# Nanobody replacements at a helical protein surface

The surface this nanobody covers is a helical patch where exposed aromatic rings lie among lysines and glutamines. It belongs to a bAvd-like domain-containing protein from Bacillales. All structures and binding changes here are computed, and none is confirmed by measurement.

Target: MSQSATDLILYKKTEVLLHEVYPVLKNFPKAEKFALCQEIKQAFYSLLKYIMLANNVKSKRRLYQEEADAYIKLLLVLFSVAKKQKYLSQKKHLYFQTKILELGKLLGGWMRA

Starting binder: QLQLVESGGGLVQAGGSLRLSCTASGSVTEMGWFRQGPGKEREFVAYINWYSGSTYYADSVKGRFTISRDNAKNTLYLQMNSLKSEDTAVYYCAAAQEIGFQAKSVWGKGTRVTVSS

Computed backbone of the complex, before any changes:
């Protein structure tokens, strides 16, 4: 239950965060819809994928957790790019940065369990 | 994997019309047109949400260009009317594909449109 509860929480928070990101991406310049916006979506989808694989495939759990960690770090970079381009306000960038770091903390806890 | 095949570019007099086509080889969620003029960065022209049909246009083309799609043929169109010399560019078809845990952008090779004055 504790192992399942931790990865369920990580998955749910990632999913919720992705839903919060969609309306923000709508406000990016339309050119980014086929560039930075897709990169951000792909990173979230990859993160969800590796959380699911880590949960379901015990023999490769650590490998998939490491992949998930890489995508959390990629998300930090992509949101930093969005801030630099002024697509995100400082307040919204801080909000998403905090939420993405929370995912990293949950993943780190899961990896040490 | 997903491929985009563009056609319809050419030389046209100012004030004239041209229709671009782009056929996708697989499922897409959104498609759009971009263009790159000589010595300029690629810029947005128009896009369409594939399922809802919602359209969006750059201010510079509103009222002159119409984006549309044919779901049965998996084909995107751009009707360009009242063409101006500043519309001269390579026009690129782009598609967003979101299947399973993949979110990809795919770009066509481009088709050249030249508007002579």
């Amino acid at each position: 239950m504790s192992q399942s509860a931790t990865d369920l929480i990580l998955y749910k928070k990632t999913e919720v965060l992705l839903h919060e990101v969609y309306p923000v991406l709508k406000n990016f310049p339309k050119a980014e819809k086929f560039a930075l916006c897709q990169e951000i979506k792909q990173a979230f989808y990859s993160l969800l994928k590796y959380i699911m694989l880590a949960n379901n495939v015990k023999s490769k759990r650590r490998l998939y957790q490491e992949e998930a960690d890489a995508y959390i770090k990629l998300l930090l970079v992509l949101f930093s790019v969005a801030k630099k381009q002024k697509y995100l306000s400082q307040k919204k960038h801080l909000y998403f940065q905090t939420k993405i770091l929370e995912l990293g903390k949950l993943l780190g806890g899961w990896m040490r369990a | 994997q997903l491929q985009l095949v563009e056609s319809g570019g050419g030389l046209v007099q100012a004030g004239g019309s041209l229709r671009l086509s782009c056929t996708a080889s697989g499922s897409v969620t959104e498609m759009g047109w971009f263009r790159q003029g000589p010595g300029k960065e690629r810029e947005f022209v128009a896009y369409i949400n594939w399922y809802s049909g919602s359209t969006y246009y750059a201010d510079s083309v509103k009222g002159r260009f119409t984006i549309s799609r044919d779901n049965a043929k998996n084909t995107l169109y751009l009707q360009m009317n009242s063409l101006k010399s500043e519309d001269t560019a390579v026009y690129y078809c782009a598609a967003a594909q979101e299947i399973g845990f993949q979110a990809k952008s795919v770009w066509g090779k481009g088709t050249r449109v030249t508007v002579s004055s």

Numbering is sequential along each chain, not an antibody scheme. The binder's framework meets target Lys30, Ala31, Lys33 and Phe34, while its third binding loop, CDR3, reaches target Gln38, Lys41, Gln42 and Tyr45. Each candidate is made from the current lead, initially the starting binder, and compared with it.

(1) Q: In CDR3, Phe101 touches target Tyr45, Lys49 and Met52, and its backbone hydrogen-bonds to Gln42. Is Phe101Leu positive, negative or null for predicted affinity? A: Null, most likely, so the lead stands. Leucine keeps target Tyr45 and Lys49 but loses the other contacts. A new contact between binder Ala96 and target Gln38 may compensate.

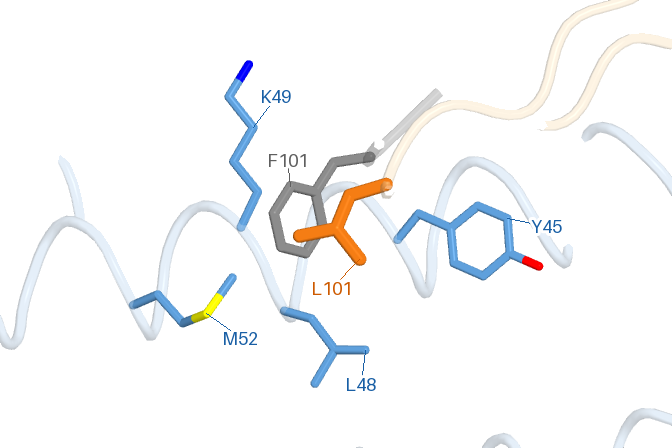
Phe101Leu, with the old side chain gray, the new one orange, and target Tyr45, Leu48, Lys49 and Met52 blue. Each close-up shows one of several predicted models, with close polar atoms joined by dashes; some don't hold up in repeat predictions, and the text doesn't count them.

(2) Q: Late in CDR3, Ser105 rests against target Phe34 and hydrogen-bonds to its backbone. Is Ser105Thr likely to make the binder stickier? A: Yes, it is predicted to be stickier and becomes the current lead. Threonine keeps both interactions, and binder Glu98 now lies against target Lys41. The added methyl group may steady the loop while preserving the hydroxyl.

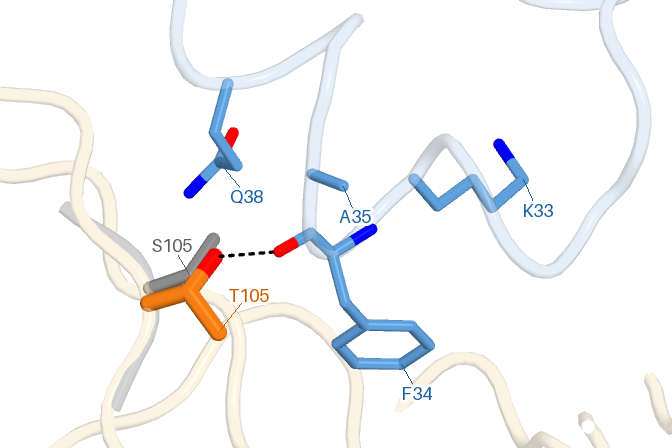
Ser105Thr beside target Lys33, Phe34, Ala35 and Gln38.

(3) Q: Binder Tyr47 contacts target Lys30, Lys33 and Phe34, and binder Ala96 meets that same ring. The loop's Glu98 forms a salt bridge with target Lys41 and a hydrogen bond with Tyr45. Is binding preserved in Tyr47Asp/Ala96Thr/Glu98Tyr? A: No, predicted binding falls sharply, and no reliable pose emerges. Losing aromatic packing and a charge pair could both matter, but their effects cannot be separated here.

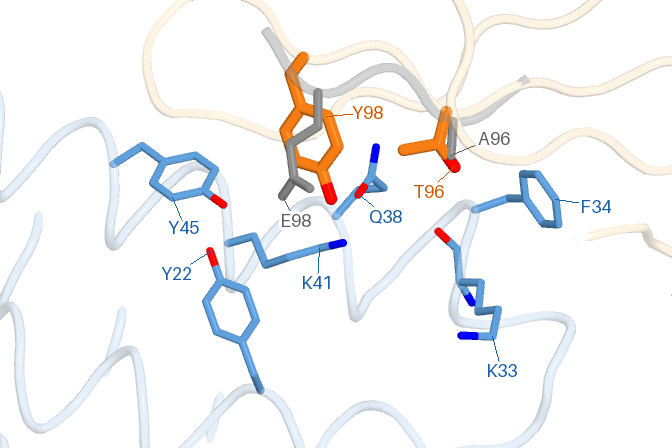
Ala96Thr/Glu98Tyr overlaid on the earlier pose, near target Phe34, Lys41 and Tyr45.

(4) Q: In the current lead, Phe101 leans only on target Tyr45. How does Phe101Asp rate for affinity? A: Strongly negative, by prediction, with no dependable placement of the binder. A short, charged side chain is probably a poor partner for the tyrosine ring.

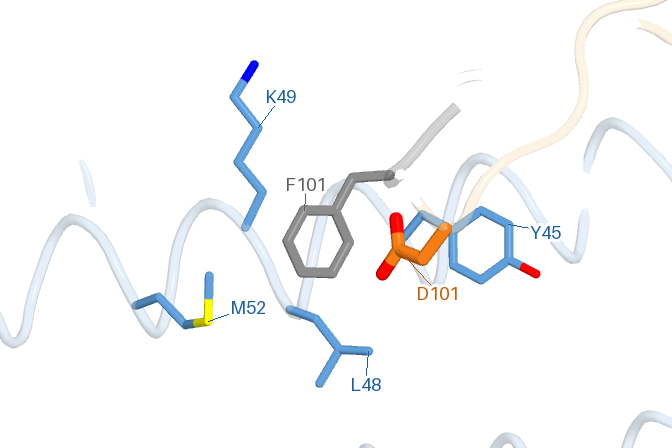
Phe101Asp overlaid on the earlier pose, near target Tyr45, Lys49 and Met52.

(5) Q: Binder Thr105 touches target Phe34 and hydrogen-bonds to its backbone. Is Thr105Leu likely to make the binder stickier? A: No, it is expected to be far less sticky, and its pose is uncertain. Leucine lacks the hydroxyl and may also be too large for this spot.

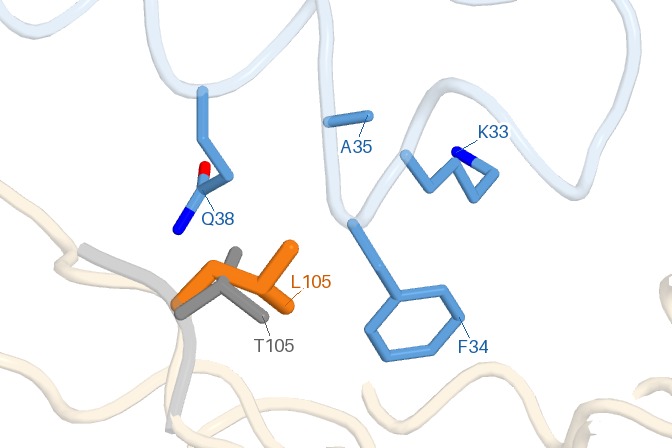
Thr105Leu overlaid on the earlier pose, near target Phe34, Ala35 and Gln38.

(6) Q: In CDR3, Ala103 nestles among target Gln38, Lys41, Gln42 and Tyr45, with a backbone hydrogen bond to Gln42. Is binding preserved in Ala103Ser? A: No, modelled binding is greatly reduced, leaving no trustworthy contacts to inspect. Serine adds only a hydroxyl, but burying one without a partner may be costly.

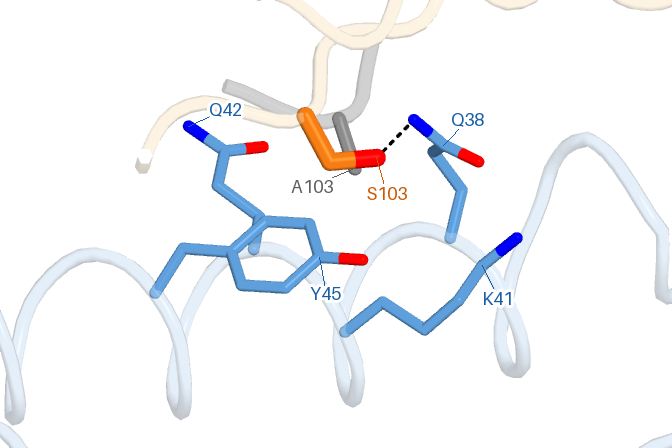
Ala103Ser among target Gln38, Lys41, Gln42 and Tyr45.

(7) Q: Binder Glu98 pairs with target Lys41 and hydrogen-bonds to Tyr45. Is Glu98Met positive, negative or null for predicted affinity? A: Strongly negative, most likely, with no convincing complex. Methionine has similar reach but no charge, which suggests that the carboxylate is what matters.

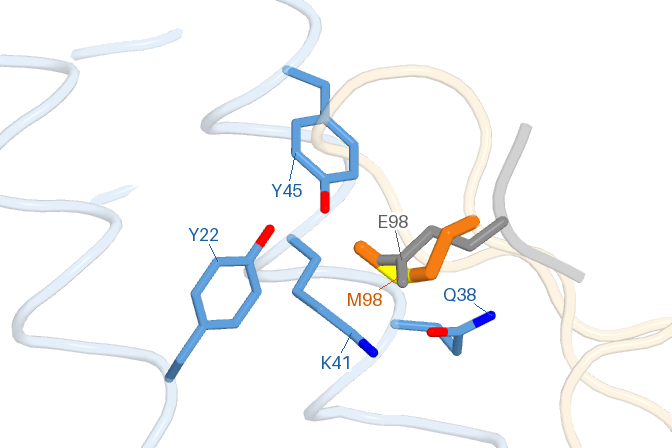
Glu98Met overlaid on the earlier pose, near target Tyr22, Lys41 and Tyr45.

(8) Q: Binder Phe101 still rests on target Tyr45. With Thr105 now in the binder, is Phe101Leu likely to make it stickier? A: Yes, predicted binding improves, and this candidate becomes the current lead. Leucine keeps the tyrosine contact, while target Gln38 gains packing from binder Ala96 and a backbone hydrogen bond from binder Gln97. The loop may settle differently with Thr105 present, so a once neutral replacement can help.

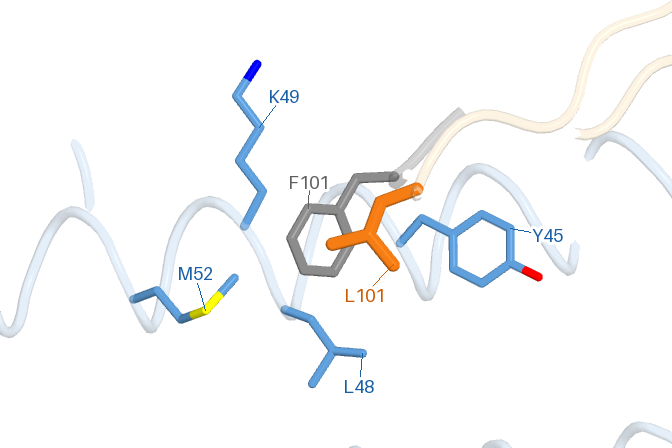
Phe101Leu beside target Tyr45, Leu48, Lys49 and Met52.

(9) Q: Binder Ala103 fits against target Lys41, Gln42 and Tyr45. Is binding preserved in Ala103Phe? A: No, it is predicted to drop steeply, and the binder cannot be placed reliably. A phenyl ring probably cannot fit where a methyl group sits so close to the helix.

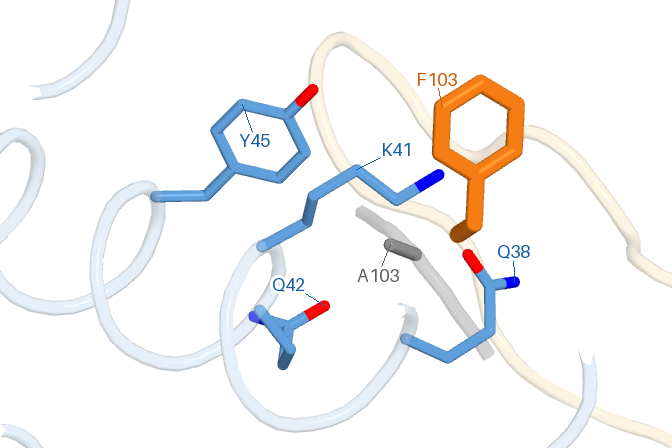
Ala103Phe overlaid on the earlier pose, near target Lys41, Gln42 and Tyr45.

(10) Q: Framework Tyr47 lies on target Lys30, Lys33 and Phe34. In the loop, Gln102 grazes target Gln42 and Tyr45, which binder Ala103 contacts along with target Lys41. How does Tyr47Phe/Gln102Asn/Ala103Gly rate for affinity? A: Strongly negative in the prediction, with no clear pose. Glycine may leave a gap and loosen the loop, though the lost hydroxyl or shortened amide could also contribute.

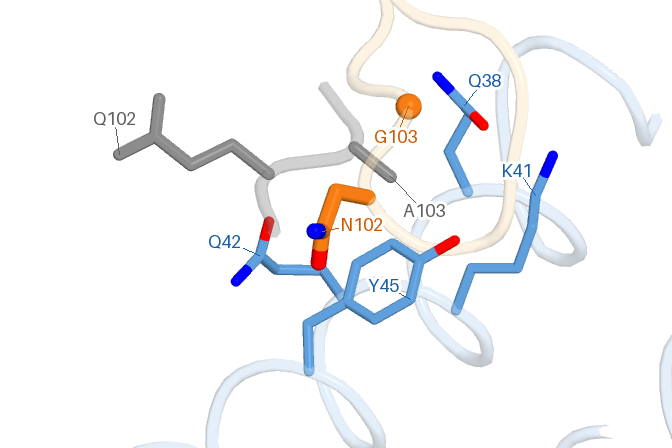
Gln102Asn/Ala103Gly overlaid on the earlier pose, near target Lys41, Gln42 and Tyr45.

(11) Q: Binder Met31 only brushes target Phe34, while binder Glu98 and Ala103 both engage target Lys41 and Tyr45. Is Met31Leu/Glu98Tyr/Ala103His likely to make the binder stickier? A: No, it is computed to be much less sticky, and its position is unresolved. A lost salt bridge and crowding against the helix are plausible causes, neither isolated here.

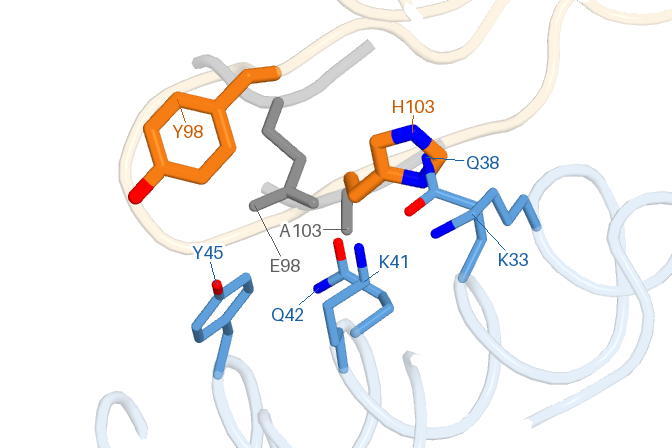
Glu98Tyr/Ala103His overlaid on the earlier pose, near target Lys41, Gln42 and Tyr45.

(12) Q: Binder Ala103 offers a methyl group to target Lys41, Gln42 and Tyr45. Is binding preserved in Ala103Leu? A: No, predicted binding is far weaker, again without a credible pose. Leucine is nonpolar too, so size is the likely problem.

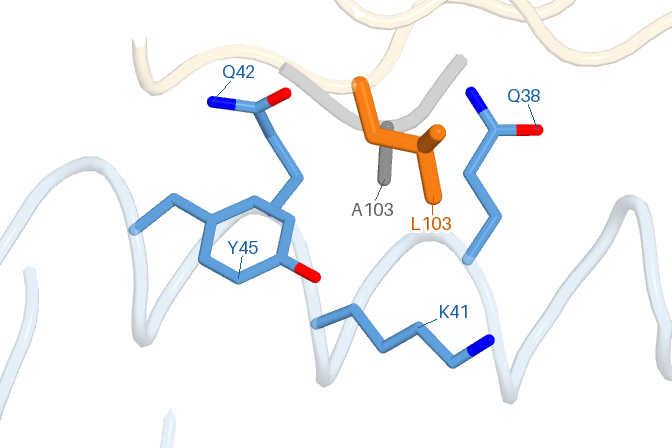
Ala103Leu among target Gln38, Lys41, Gln42 and Tyr45.

(13) Q: Binder Thr105 holds target Phe34 through packing and a hydrogen bond. Is Thr105Gly positive, negative or null for predicted affinity? A: Negative, most likely. The binder adopts a different pose, with the glycine backbone hydrogen-bonded to target Thr6. Removing the side chain may release an anchor for the original arrangement.

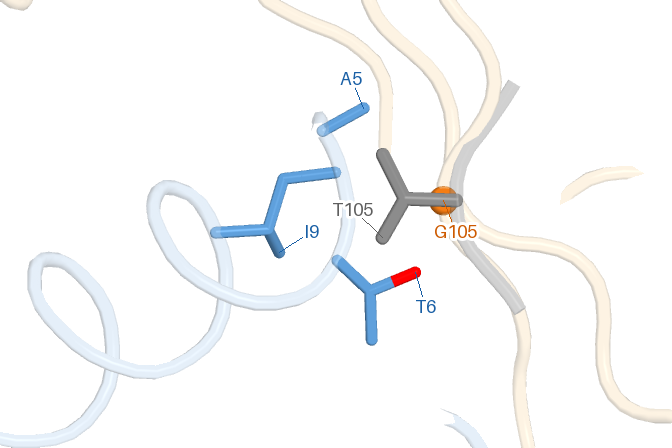
Thr105Gly near target Ala5, Thr6 and Ile9, with the old binder overlaid on the new pose.

(14) Q: In CDR3, Lys104 hydrogen-bonds through its backbone to target Gln38. Is Lys104Asn likely to make the binder stickier? A: No, it is expected to be less sticky. That bond survives, but the one from binder Gln97 to the same glutamine disappears, perhaps because asparagine shifts the loop.

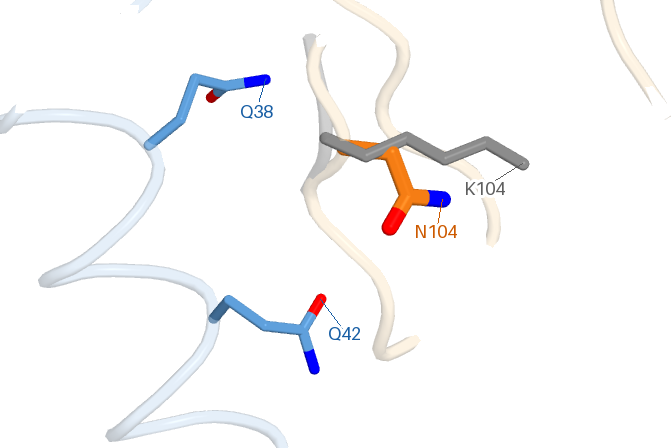
Lys104Asn beside target Gln38 and Gln42.

(15) Q: At the base of CDR3, Ala94 touches target Phe34. Is binding preserved in Ala94Val? A: No, modelled binding is reduced. Valine still meets the ring, and binder Leu101 gains target Lys49, but binder Ala96 and Gln97 lose their contacts with target Gln38. The extra bulk may nudge the loop out of place.

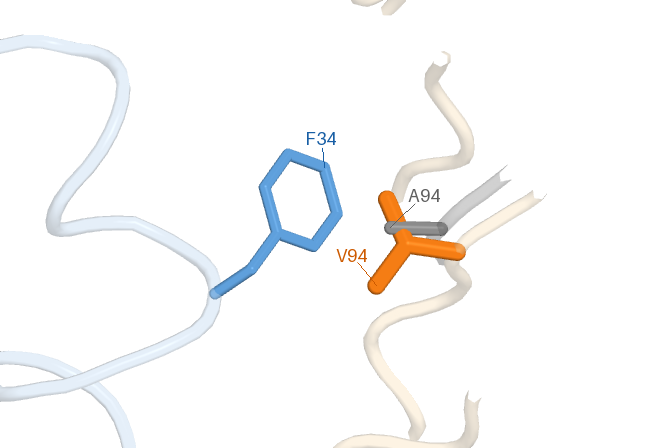
Ala94Val beside target Phe34.

(16) Q: Binder Met31 and Gly32 scarcely reach target Phe34, and binder Tyr56 lies against target Lys30. How does Met31Val/Gly32Ala/Tyr56Phe rate for predicted affinity? A: Positive, most likely, making it the current lead. Val31 stays marginal, Ala32 now presses on target Phe34, and Phe56 keeps target Lys30. Binder Glu98 also gains a hydrogen bond to target Tyr22. Alanine may fill a small gap beside the ring, but no single replacement can take the credit.

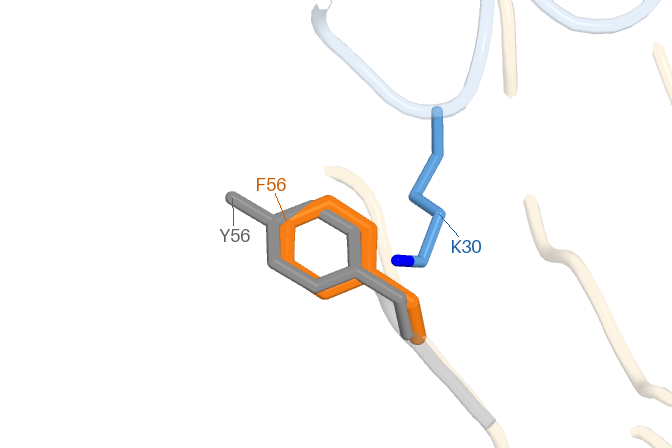
Tyr56Phe beside target Lys30.

The best design overall carries Met31Val/Gly32Ala/Tyr56Phe/Phe101Leu/Ser105Thr. It is predicted to bind far better than the starting binder, with a confidently modelled interface.

Final binder: QLQLVESGGGLVQAGGSLRLSCTASGSVTEVAWFRQGPGKEREFVAYINWYSGSTFYADSVKGRFTISRDNAKNTLYLQMNSLKSEDTAVYYCAAAQEIGLQAKTVWGKGTRVTVSS

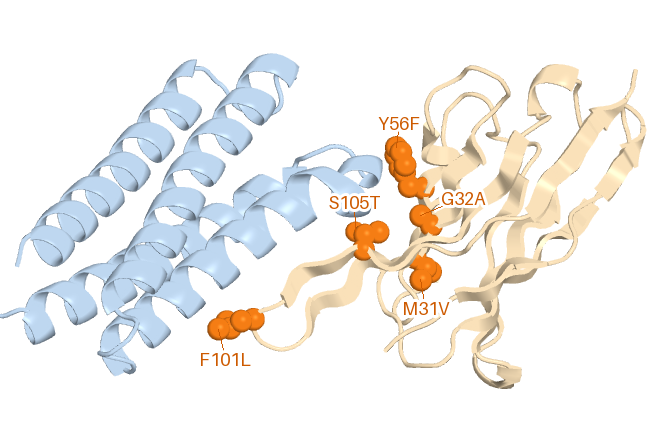
The final complex, with the target pale blue, the binder pale orange and the side chains that differ from the start as orange spheres.

The predictions favor a binder that surrounds target Phe34 with aromatic residues at binder positions 34 and 47, alanines at 32, 94 and 96, and a threonine at 105 that bonds to the target backbone. Binder Phe44, Tyr47 and Phe56 cover target Lys30, while binder Glu30 and Glu98 supply negative charges for target Lys33 and Lys41.

Along CDR3, they favor a nonpolar residue such as leucine at 101 against target Tyr45, alanine at 103, and backbone hydrogen bonds to target Gln38 and Gln42. In the binder, they argue against larger or polar residues at 103, aspartate at 101, losing the charge at 98, leucine or glycine at 105, and replacements such as Ala94Val or Lys104Asn that keep their own contact but cost the loop others.